The binder covers a surface of short helical stretches and adjoining loops on the recombination enhancement, RecA-dependent nuclease from Oxalobacteraceae, where hydrophobic side chains lie among charged ones. The binder is a 121-residue nanobody, and numbering is sequential along each chain rather than by an antibody scheme. All structures and effects on binding are computed, and only experiments could confirm them.

Target sequence: MKRSSTVAEKRHMQRVAEMGCIVCSHIYDHKDTPAQVHHVRVNHGWGRSSHFMTIPLCVEHHTGKTGVHSMGRDEFESLHGYSELRLLEIVQDKLGVN

Starting binder: QVQLQESGGGLEQPGGSLRLSCATSGVTVSDVPMGWYRQAPGKQRELVATFPSPDKIFYADFVEGRFTISRDNAKNTVYLQMNGLRPEDTAVYYCHARVKEPGLRDPVHYWGQGTQVTVSS

The two are predicted to dock like this:
Amino acid sequence: MKRSSTVAEKRHMQRVAEMGCIVCSHIYDHKDTPAQVHHVRVNHGWGRSSHFMTIPLCVEHHTGKTGVHSMGRDEFESLHGYSELRLLEIVQDKLGVN
Amino acid sequence: QVQLQESGGGLEQPGGSLRLSCATSGVTVSDVPMGWYRQAPGKQRELVATFPSPDKIFYADFVEGRFTISRDNAKNTVYLQMNGLRPEDTAVYYCHARVKEPGLRDPVHYWGQGTQVTVSS
């Protein structure tokens, strides 16, 4: 059953989206690319993720040909040089939440 | 120190061809991910073609078979052969290398100065 987001979770995800695409800005030095919220999955068997475990990806890097959903985890890291988990650490550092 | 120097840009007619070269020092071109990106005025820098690993090549969809990335290990040089040029290919083309440096968590991205490609409309 899908759980409703709390006010704090919705606020966090809005802050994430407002950063712009982390791949464009951090890797390719291009700021302010409109972003969607991508949930970074933890390996615990059922695929659930916290709304705080999120990174901002533009359409291209989310679902486009060079995006994590299209390429899969390993190929995405091979192409861009960063894993989802490393990008999550970078996002959390930039937002001051860890 | 890693240095990348592009050459081979210029002005072309639609349907024409250019070959870009990236003379590389400080790394071996077959040992690191290398490729080509482009940036038109007011637009994002975008991937054109890359070697993301030693045995793989990746092309952006807009390439549509018109461009070919290659390397010459003896010259330590990466190339982009550009055929069937279109006005929308007009951009500065940058050579890129991604190098995993000892002691750093994240790879270092190296860029050349760029070479201008202009295709008349």

Initially, the binder's CDR3 lies along target residues Ser78 to Glu89, CDR2 reaches target Lys65 and Thr66, and the framework meets target Tyr28, His30 and Thr33. Each trial is compared with the baseline, the best design up to that point.

Trial 1 makes H109L in CDR3, where the histidine only grazes target Ile27, His80 and Tyr82. Applied to this binder, the mutation is predicted to benefit binding, and it enters the baseline. Leu109 packs against target Ile27, suggesting that an aliphatic side chain suits this nonpolar spot. Elsewhere, binder Gln39 gains a hydrogen bond to target His30, while binder Gln44 loses one to target Thr33.

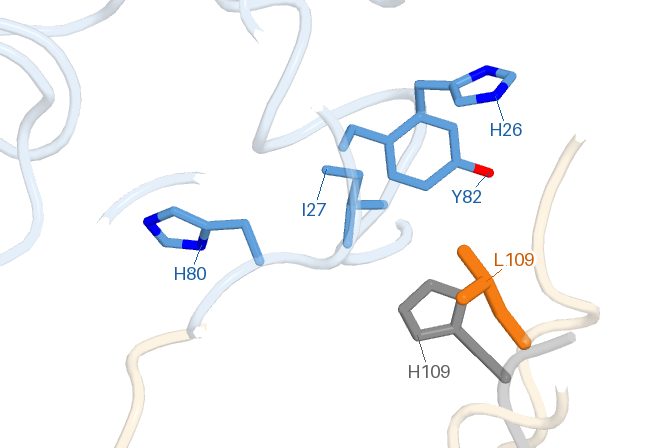
H109L near target Ile27, His80 and Tyr82, with the old side chain gray, the new one orange and target residues blue. The close-ups each come from a single predicted structure, whose polar contacts are dashed; a bond that most other predictions lack is treated as absent in the text.

Trial 2 makes L109I, replacing the leucine that rests on target Ile27. Given this mutation, the binder is predicted to bind worse, so leucine stays. Ile109 still meets target Ile27, but binder Gln39 loses its hydrogen bond. Branching closer to the backbone may fit less well, although the local contacts show no difference.

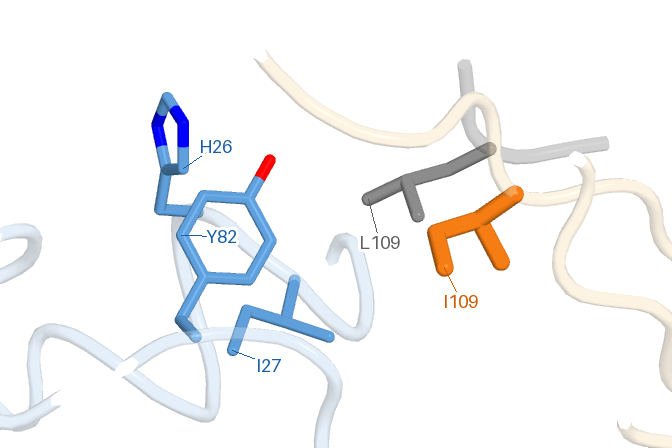
L109I beside target His26, Ile27 and Tyr82.

Trial 3 makes K56R in CDR2, where the baseline's lysine scarcely reaches target Glu75. Carrying it, the binder forms a predicted interaction that roughly matches the baseline's, and Lys56 is retained. Arg56 makes a salt bridge with target Glu75 and a hydrogen bond to target Ser78. These may only repay the cost of displacing water and ordering a flexible side chain.

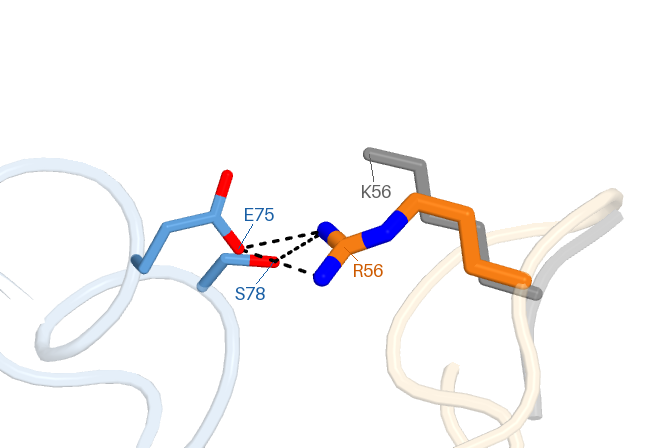
K56R with target Glu75 and Ser78.

Trial 4 combines F58Y/R105L. In CDR2, Phe58 packs against target Thr66, Met71 and Leu79. In CDR3, Arg105 forms a salt bridge with target Glu89 and lies against the like-charged target Arg86. In the computational screen, the pair is predicted to weaken binding and is dropped. Tyr58 loses target Met71, while Leu105 still touches target Arg86 but cannot form the salt bridge. Either loss could be responsible.

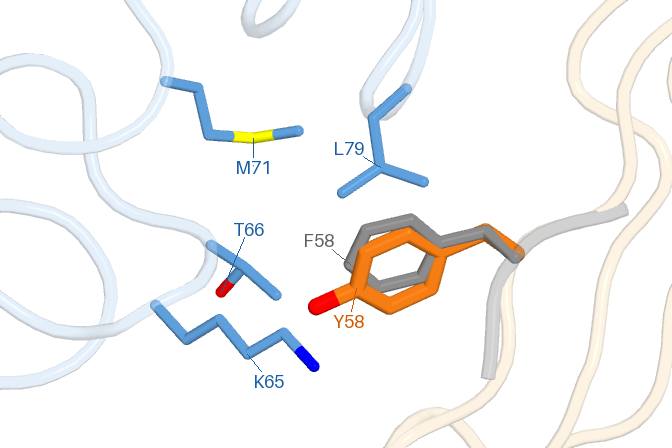
F58Y among target Lys65, Thr66, Met71 and Leu79.

Trial 5 combines P33Y/R98Y. Pro33 in CDR1 has no consistent target contact, whereas Arg98 in CDR3 hydrogen-bonds to the backbone of target Ser78 and Leu79 and rests on target His80 and Gly81. This variant is predicted to be a stronger binder, and both mutations are carried forward. Binder Tyr33 meets target Leu79, and Tyr98 covers target Ser78, His80 and Gly81 while keeping the bond to Ser78. Binder Lys100 also gains a salt bridge with target Glu77, although binder Pro52 and Phe58 leave target Leu79. Added ring packing may explain the gain, but this trial cannot apportion it.

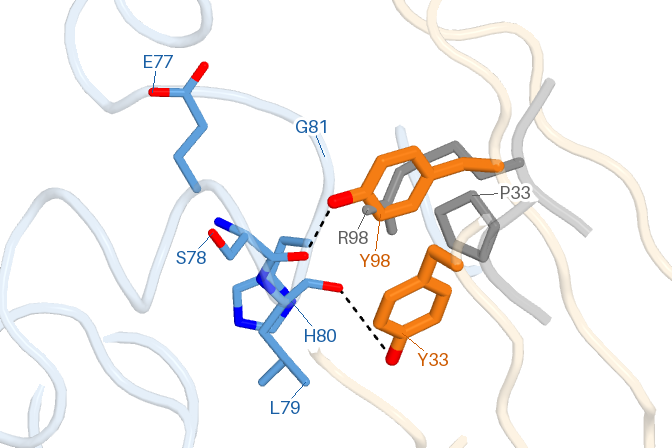
P33Y/R98Y along target residues Glu77 to Gly81.

Trial 6 introduces Y33V/F58E, replacing the rings that contact target Leu79 and target Lys65 and Thr66, respectively. With both present, the binder's hold is expected to loosen greatly, and the baseline stands. The variant cannot be placed reliably on the target, so its contacts are unknown. Losing both rings may cost more than a glutamate near target Lys65 could return.

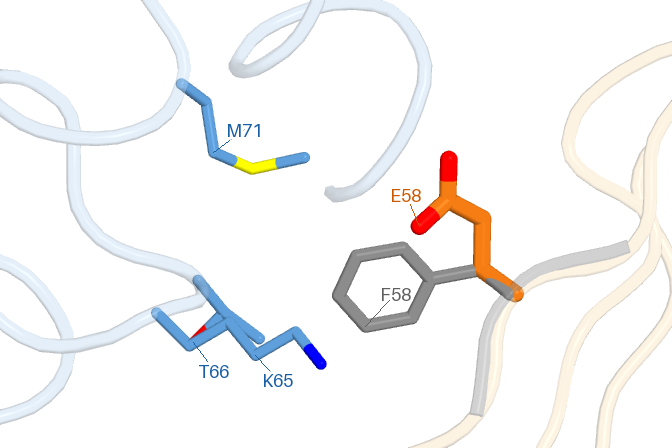
F58E overlaid on the earlier design's pose, near target Lys65, Thr66 and Met71.

Trial 7 makes F58Q alone, at the ring lying against target Lys65 and Thr66. The mutation is predicted to be highly detrimental to binding and is discarded. No dependable bound arrangement emerges. A flexible amide probably cannot replace the broad nonpolar face of phenylalanine.

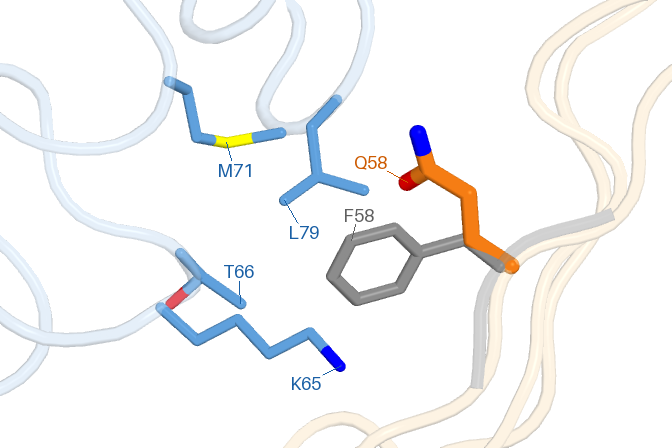
F58Q superimposed on the earlier design's pose, with target Lys65, Thr66, Met71 and Leu79.

Trial 8 introduces Y33W/Y98F. Binder Tyr33 rests on target Leu79, and Tyr98 bonds to the backbone of target Ser78 while covering target His80 and Gly81. Given both mutations, the binder is expected to bind far worse, so the tyrosines remain. Trp33 merely brushes target Ser78. Phe98 packs against target Ile27, His80 and Gly81 without a hydrogen bond, and binder Lys100 loses its salt bridge. Both substitutions could contribute.

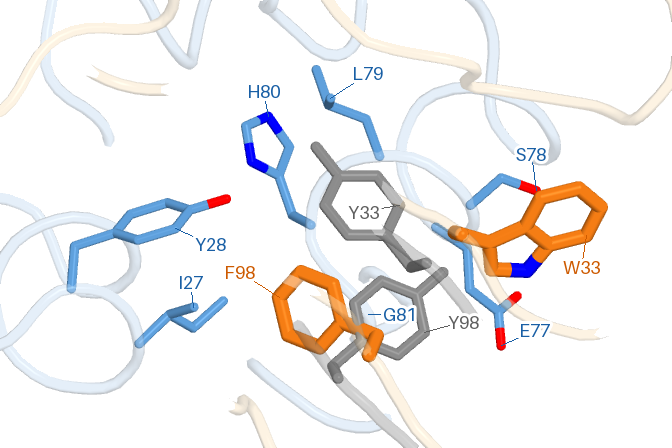
Y33W/Y98F with target Ile27, Tyr28 and Glu77 to Gly81.

Trial 9 makes Y98R, restoring the original residue where tyrosine covers target Ser78, His80 and Gly81. Carrying it, the binder forms a modelled interaction much weaker than the baseline's, and Tyr98 is kept. Arg98 hydrogen-bonds to target Tyr28 and the backbone of target Leu79 and His80, but binder Lys100 loses its salt bridge and binder Pro107 leaves target Gly81. Because binder Tyr33 is unchanged, this isolates the value of Tyr98, whose ring may help seat the surrounding loop.

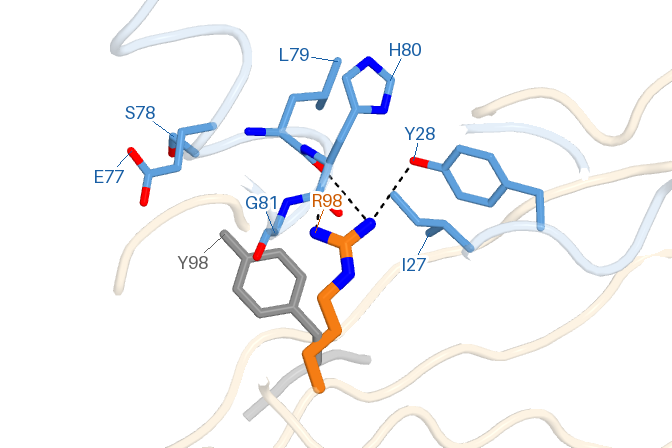
Y98R near target Tyr28 and Glu77 to Gly81.

Trial 10 makes K100R in CDR3, at the lysine paired with target Glu77. The screen predicts that this mutation strengthens binding, and it joins the baseline. Arg100 keeps the salt bridge and adds a hydrogen bond to the backbone of target Gly81. Its broad guanidinium group probably lets it serve both partners at once.

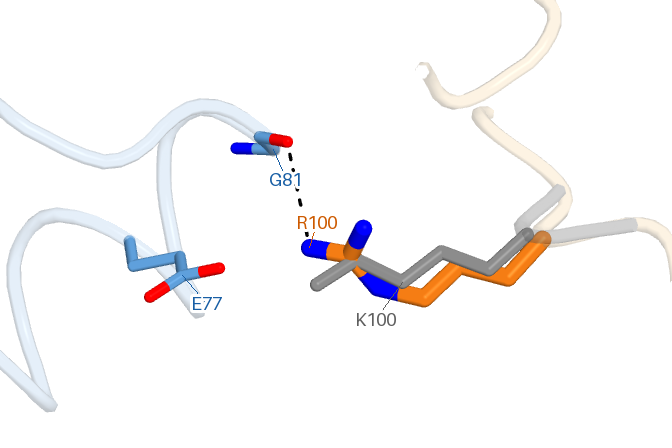
K100R with target Glu77 and Gly81.

Trial 11 makes Y98F, removing the hydroxyl from the residue that bonds to the backbone of target Ser78. As a variant of the baseline, this is predicted to be a much weaker binder and is set aside. Phe98 remains on target His80 and Gly81 but loses both bonding and packing to target Ser78. Despite new polar contacts elsewhere, the ring alone appears insufficient.

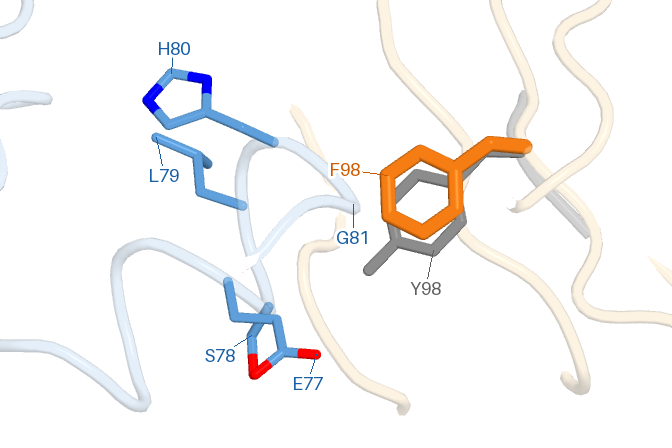
Y98F beside target Ser78, His80 and Gly81.

Trial 12 makes Y98W, enlarging the ring over target Ser78, His80 and Gly81. With it present, the binder's hold is expected to stay about the same, and the baseline keeps tyrosine. Trp98 covers the same residues and hydrogen-bonds to the backbone of target Leu79. Its indole NH plausibly substitutes for the hydroxyl, suggesting that the site favors an aromatic ring bearing a donor.

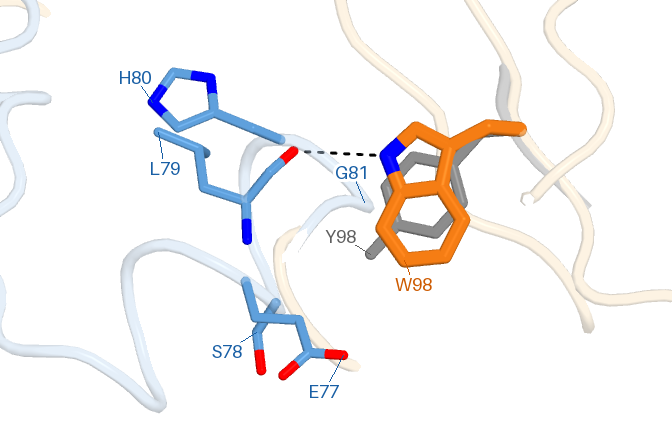
Y98W against target residues Glu77 to Gly81.

Trial 13 combines R105Q/P107F in CDR3. Arg105 contacts target Arg86 and Glu89, and Pro107 sits on target Gly81 and Tyr82. Applied together, the mutations are predicted to be severely detrimental, and neither is adopted. The modelled complex is too uncertain to assign contacts. Loss of the charge pair, or replacement of a compact, loop-stiffening proline, could explain the result.

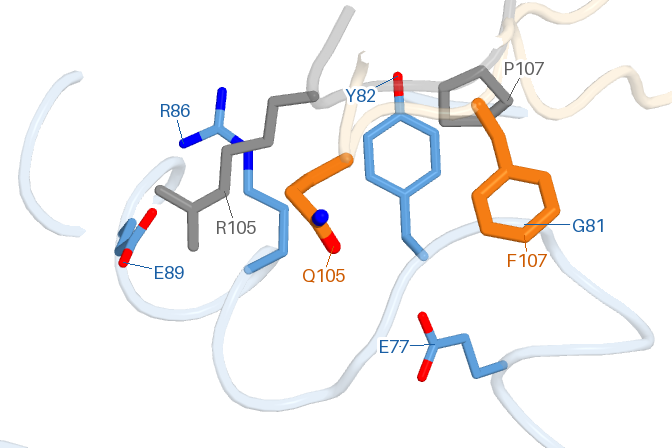
R105Q/P107F overlaid on the earlier design's pose, near target Gly81, Tyr82, Arg86 and Glu89.

Trial 14 combines R105L/D106T. Binder Arg105 and Asp106 form salt bridges with target Glu89 and Arg86, respectively, and Asp106 also touches target Tyr82. If given this pair, the binder is predicted to bind much worse, so the baseline is unchanged. No trustworthy placement is obtained. The two complementary charges may anchor CDR3 to this helix, although their separate contributions are unresolved.

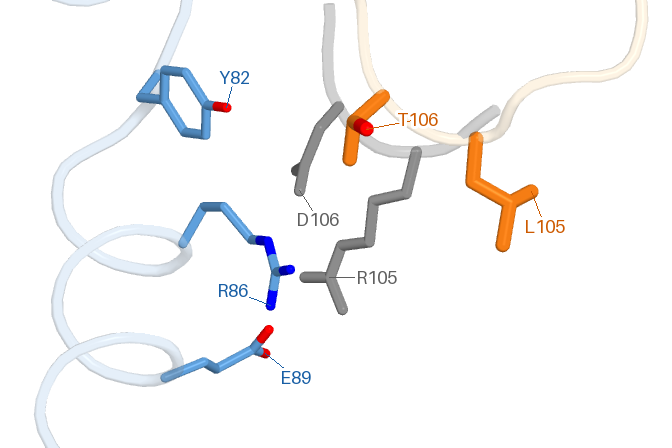
R105L/D106T laid onto the earlier design's pose, with target Tyr82, Arg86 and Glu89.

Trial 15 makes Y98D at the ring spanning target Ser78, His80 and Gly81. Carrying aspartate, the binder forms a computed interaction far weaker than the baseline's, and the mutation is rejected. Its binding geometry is undetermined. A short carboxylate offers neither a ring nor a donor, and probably sits poorly among backbone carbonyls.

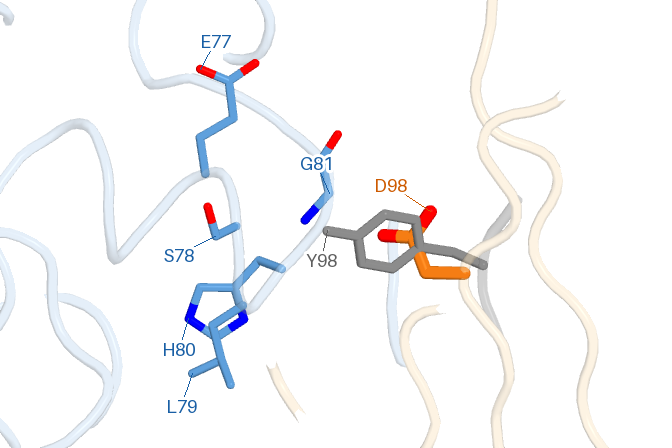
Y98D superimposed on the earlier design's pose, beside target Glu77 to Gly81.

Trial 16 introduces F58E/Y98N. Binder Phe58 contacts target Lys65 and Thr66, and Tyr98 contacts target Ser78, His80 and Gly81. In the screen, the pair is predicted to weaken binding sharply and is not kept. Glu58 hardly reaches target Lys65. Asn98 bonds to the backbone of target Ser78 and Leu79 but lacks the ring's packing. Hydrogen bonds apparently cannot offset the combined loss of aromatic surface.

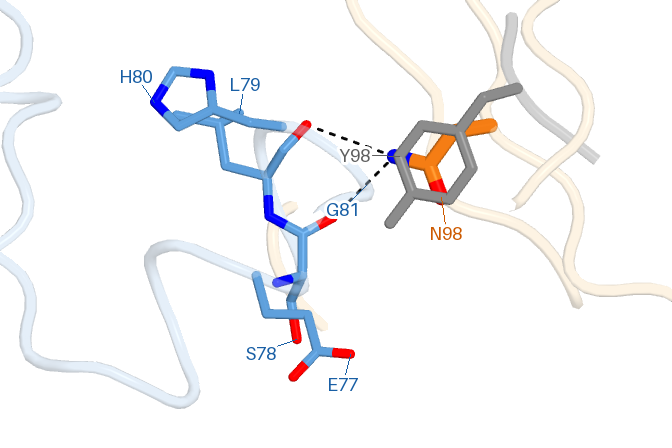
Y98N with target Ser78, Leu79, His80 and Gly81.

Trial 17 introduces Y98H/R105K, changing the tyrosine bonded to target Ser78 and the arginine paired with target Glu89. The variant is predicted to be a weaker binder, and the baseline remains. His98 bonds to the backbone of target Ser78 and Leu79 and still lies on target His80 and Gly81. Lys105 loses the salt bridge yet stays near the positive target Arg86. That uncompensated charge, the smaller ring, or both may be responsible.

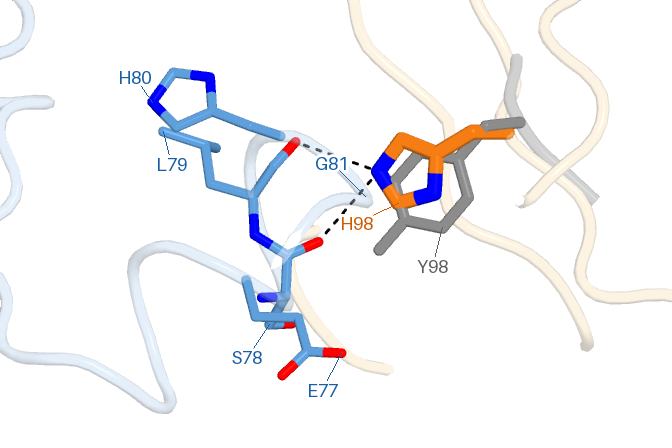
Y98H along target residues Glu77 to Gly81.

Trial 18 makes L109W, where leucine now touches target Ile27 and Tyr82. With tryptophan present, the binder's hold is expected to loosen markedly, so leucine is retained. Trp109 contacts target Ile27, Tyr28 and His80, but binder Tyr33, Gln39 and Gln44 lose contacts with target Leu79, His30 and Cys24, respectively. The bulky ring probably shifts the binder on the surface.

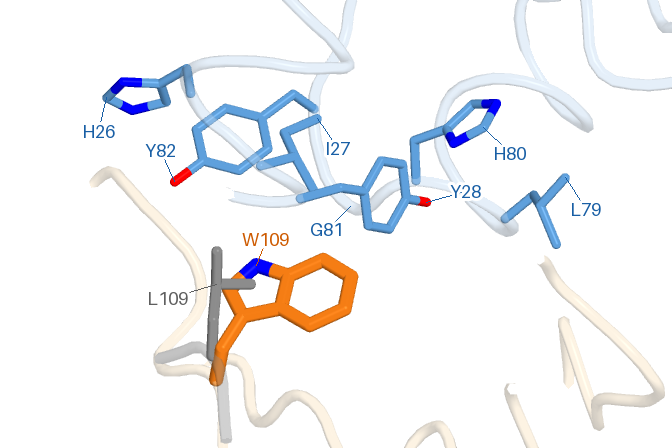
L109W among target Ile27, Tyr28, His80 and Tyr82.

The best design overall carries P33Y/R98Y/K100R/H109L. It is predicted to bind far better than the starting binder, and its interface is modelled with confidence.

Final binder: QVQLQESGGGLEQPGGSLRLSCATSGVTVSDVYMGWYRQAPGKQRELVATFPSPDKIFYADFVEGRFTISRDNAKNTVYLQMNGLRPEDTAVYYCHAYVREPGLRDPVLYWGQGTQVTVSS

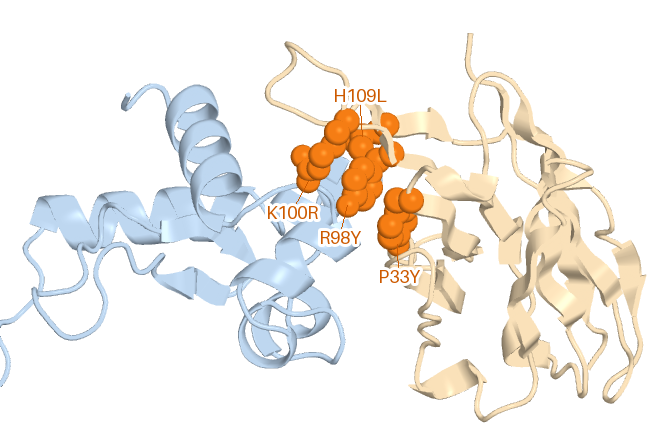
The final complex, with the target pale blue, the binder pale orange and the side chains of P33Y/R98Y/K100R/H109L as orange spheres.

The predictions favor a binder whose CDR3 engages both the backbone and the side chains of target Glu77 to Tyr82. Binder position 98 does best with a large aromatic ring that can donate a hydrogen bond, either tyrosine or tryptophan. Position 100 favors arginine, linking target Glu77 and Gly81, and position 109 favors leucine against target Ile27 and Tyr82. In CDR2, phenylalanine at 58 suits target Lys65 and Thr66.

The predictions also support keeping binder Tyr33 on target Leu79, Pro107 on target Gly81 and Tyr82, and Arg105 and Asp106 opposite target Glu89 and Arg86, although these positions change only in paired mutations. The unmutated framework supplies further contacts around target Tyr28, His30 and Lys65. Choices to avoid are a small polar or acidic replacement for the ring at binder position 58, a side chain at 98 that lacks either ring or donor, and isoleucine or tryptophan at 109. Extra polar contacts, such as those of arginine at 56, do not by themselves improve predicted binding.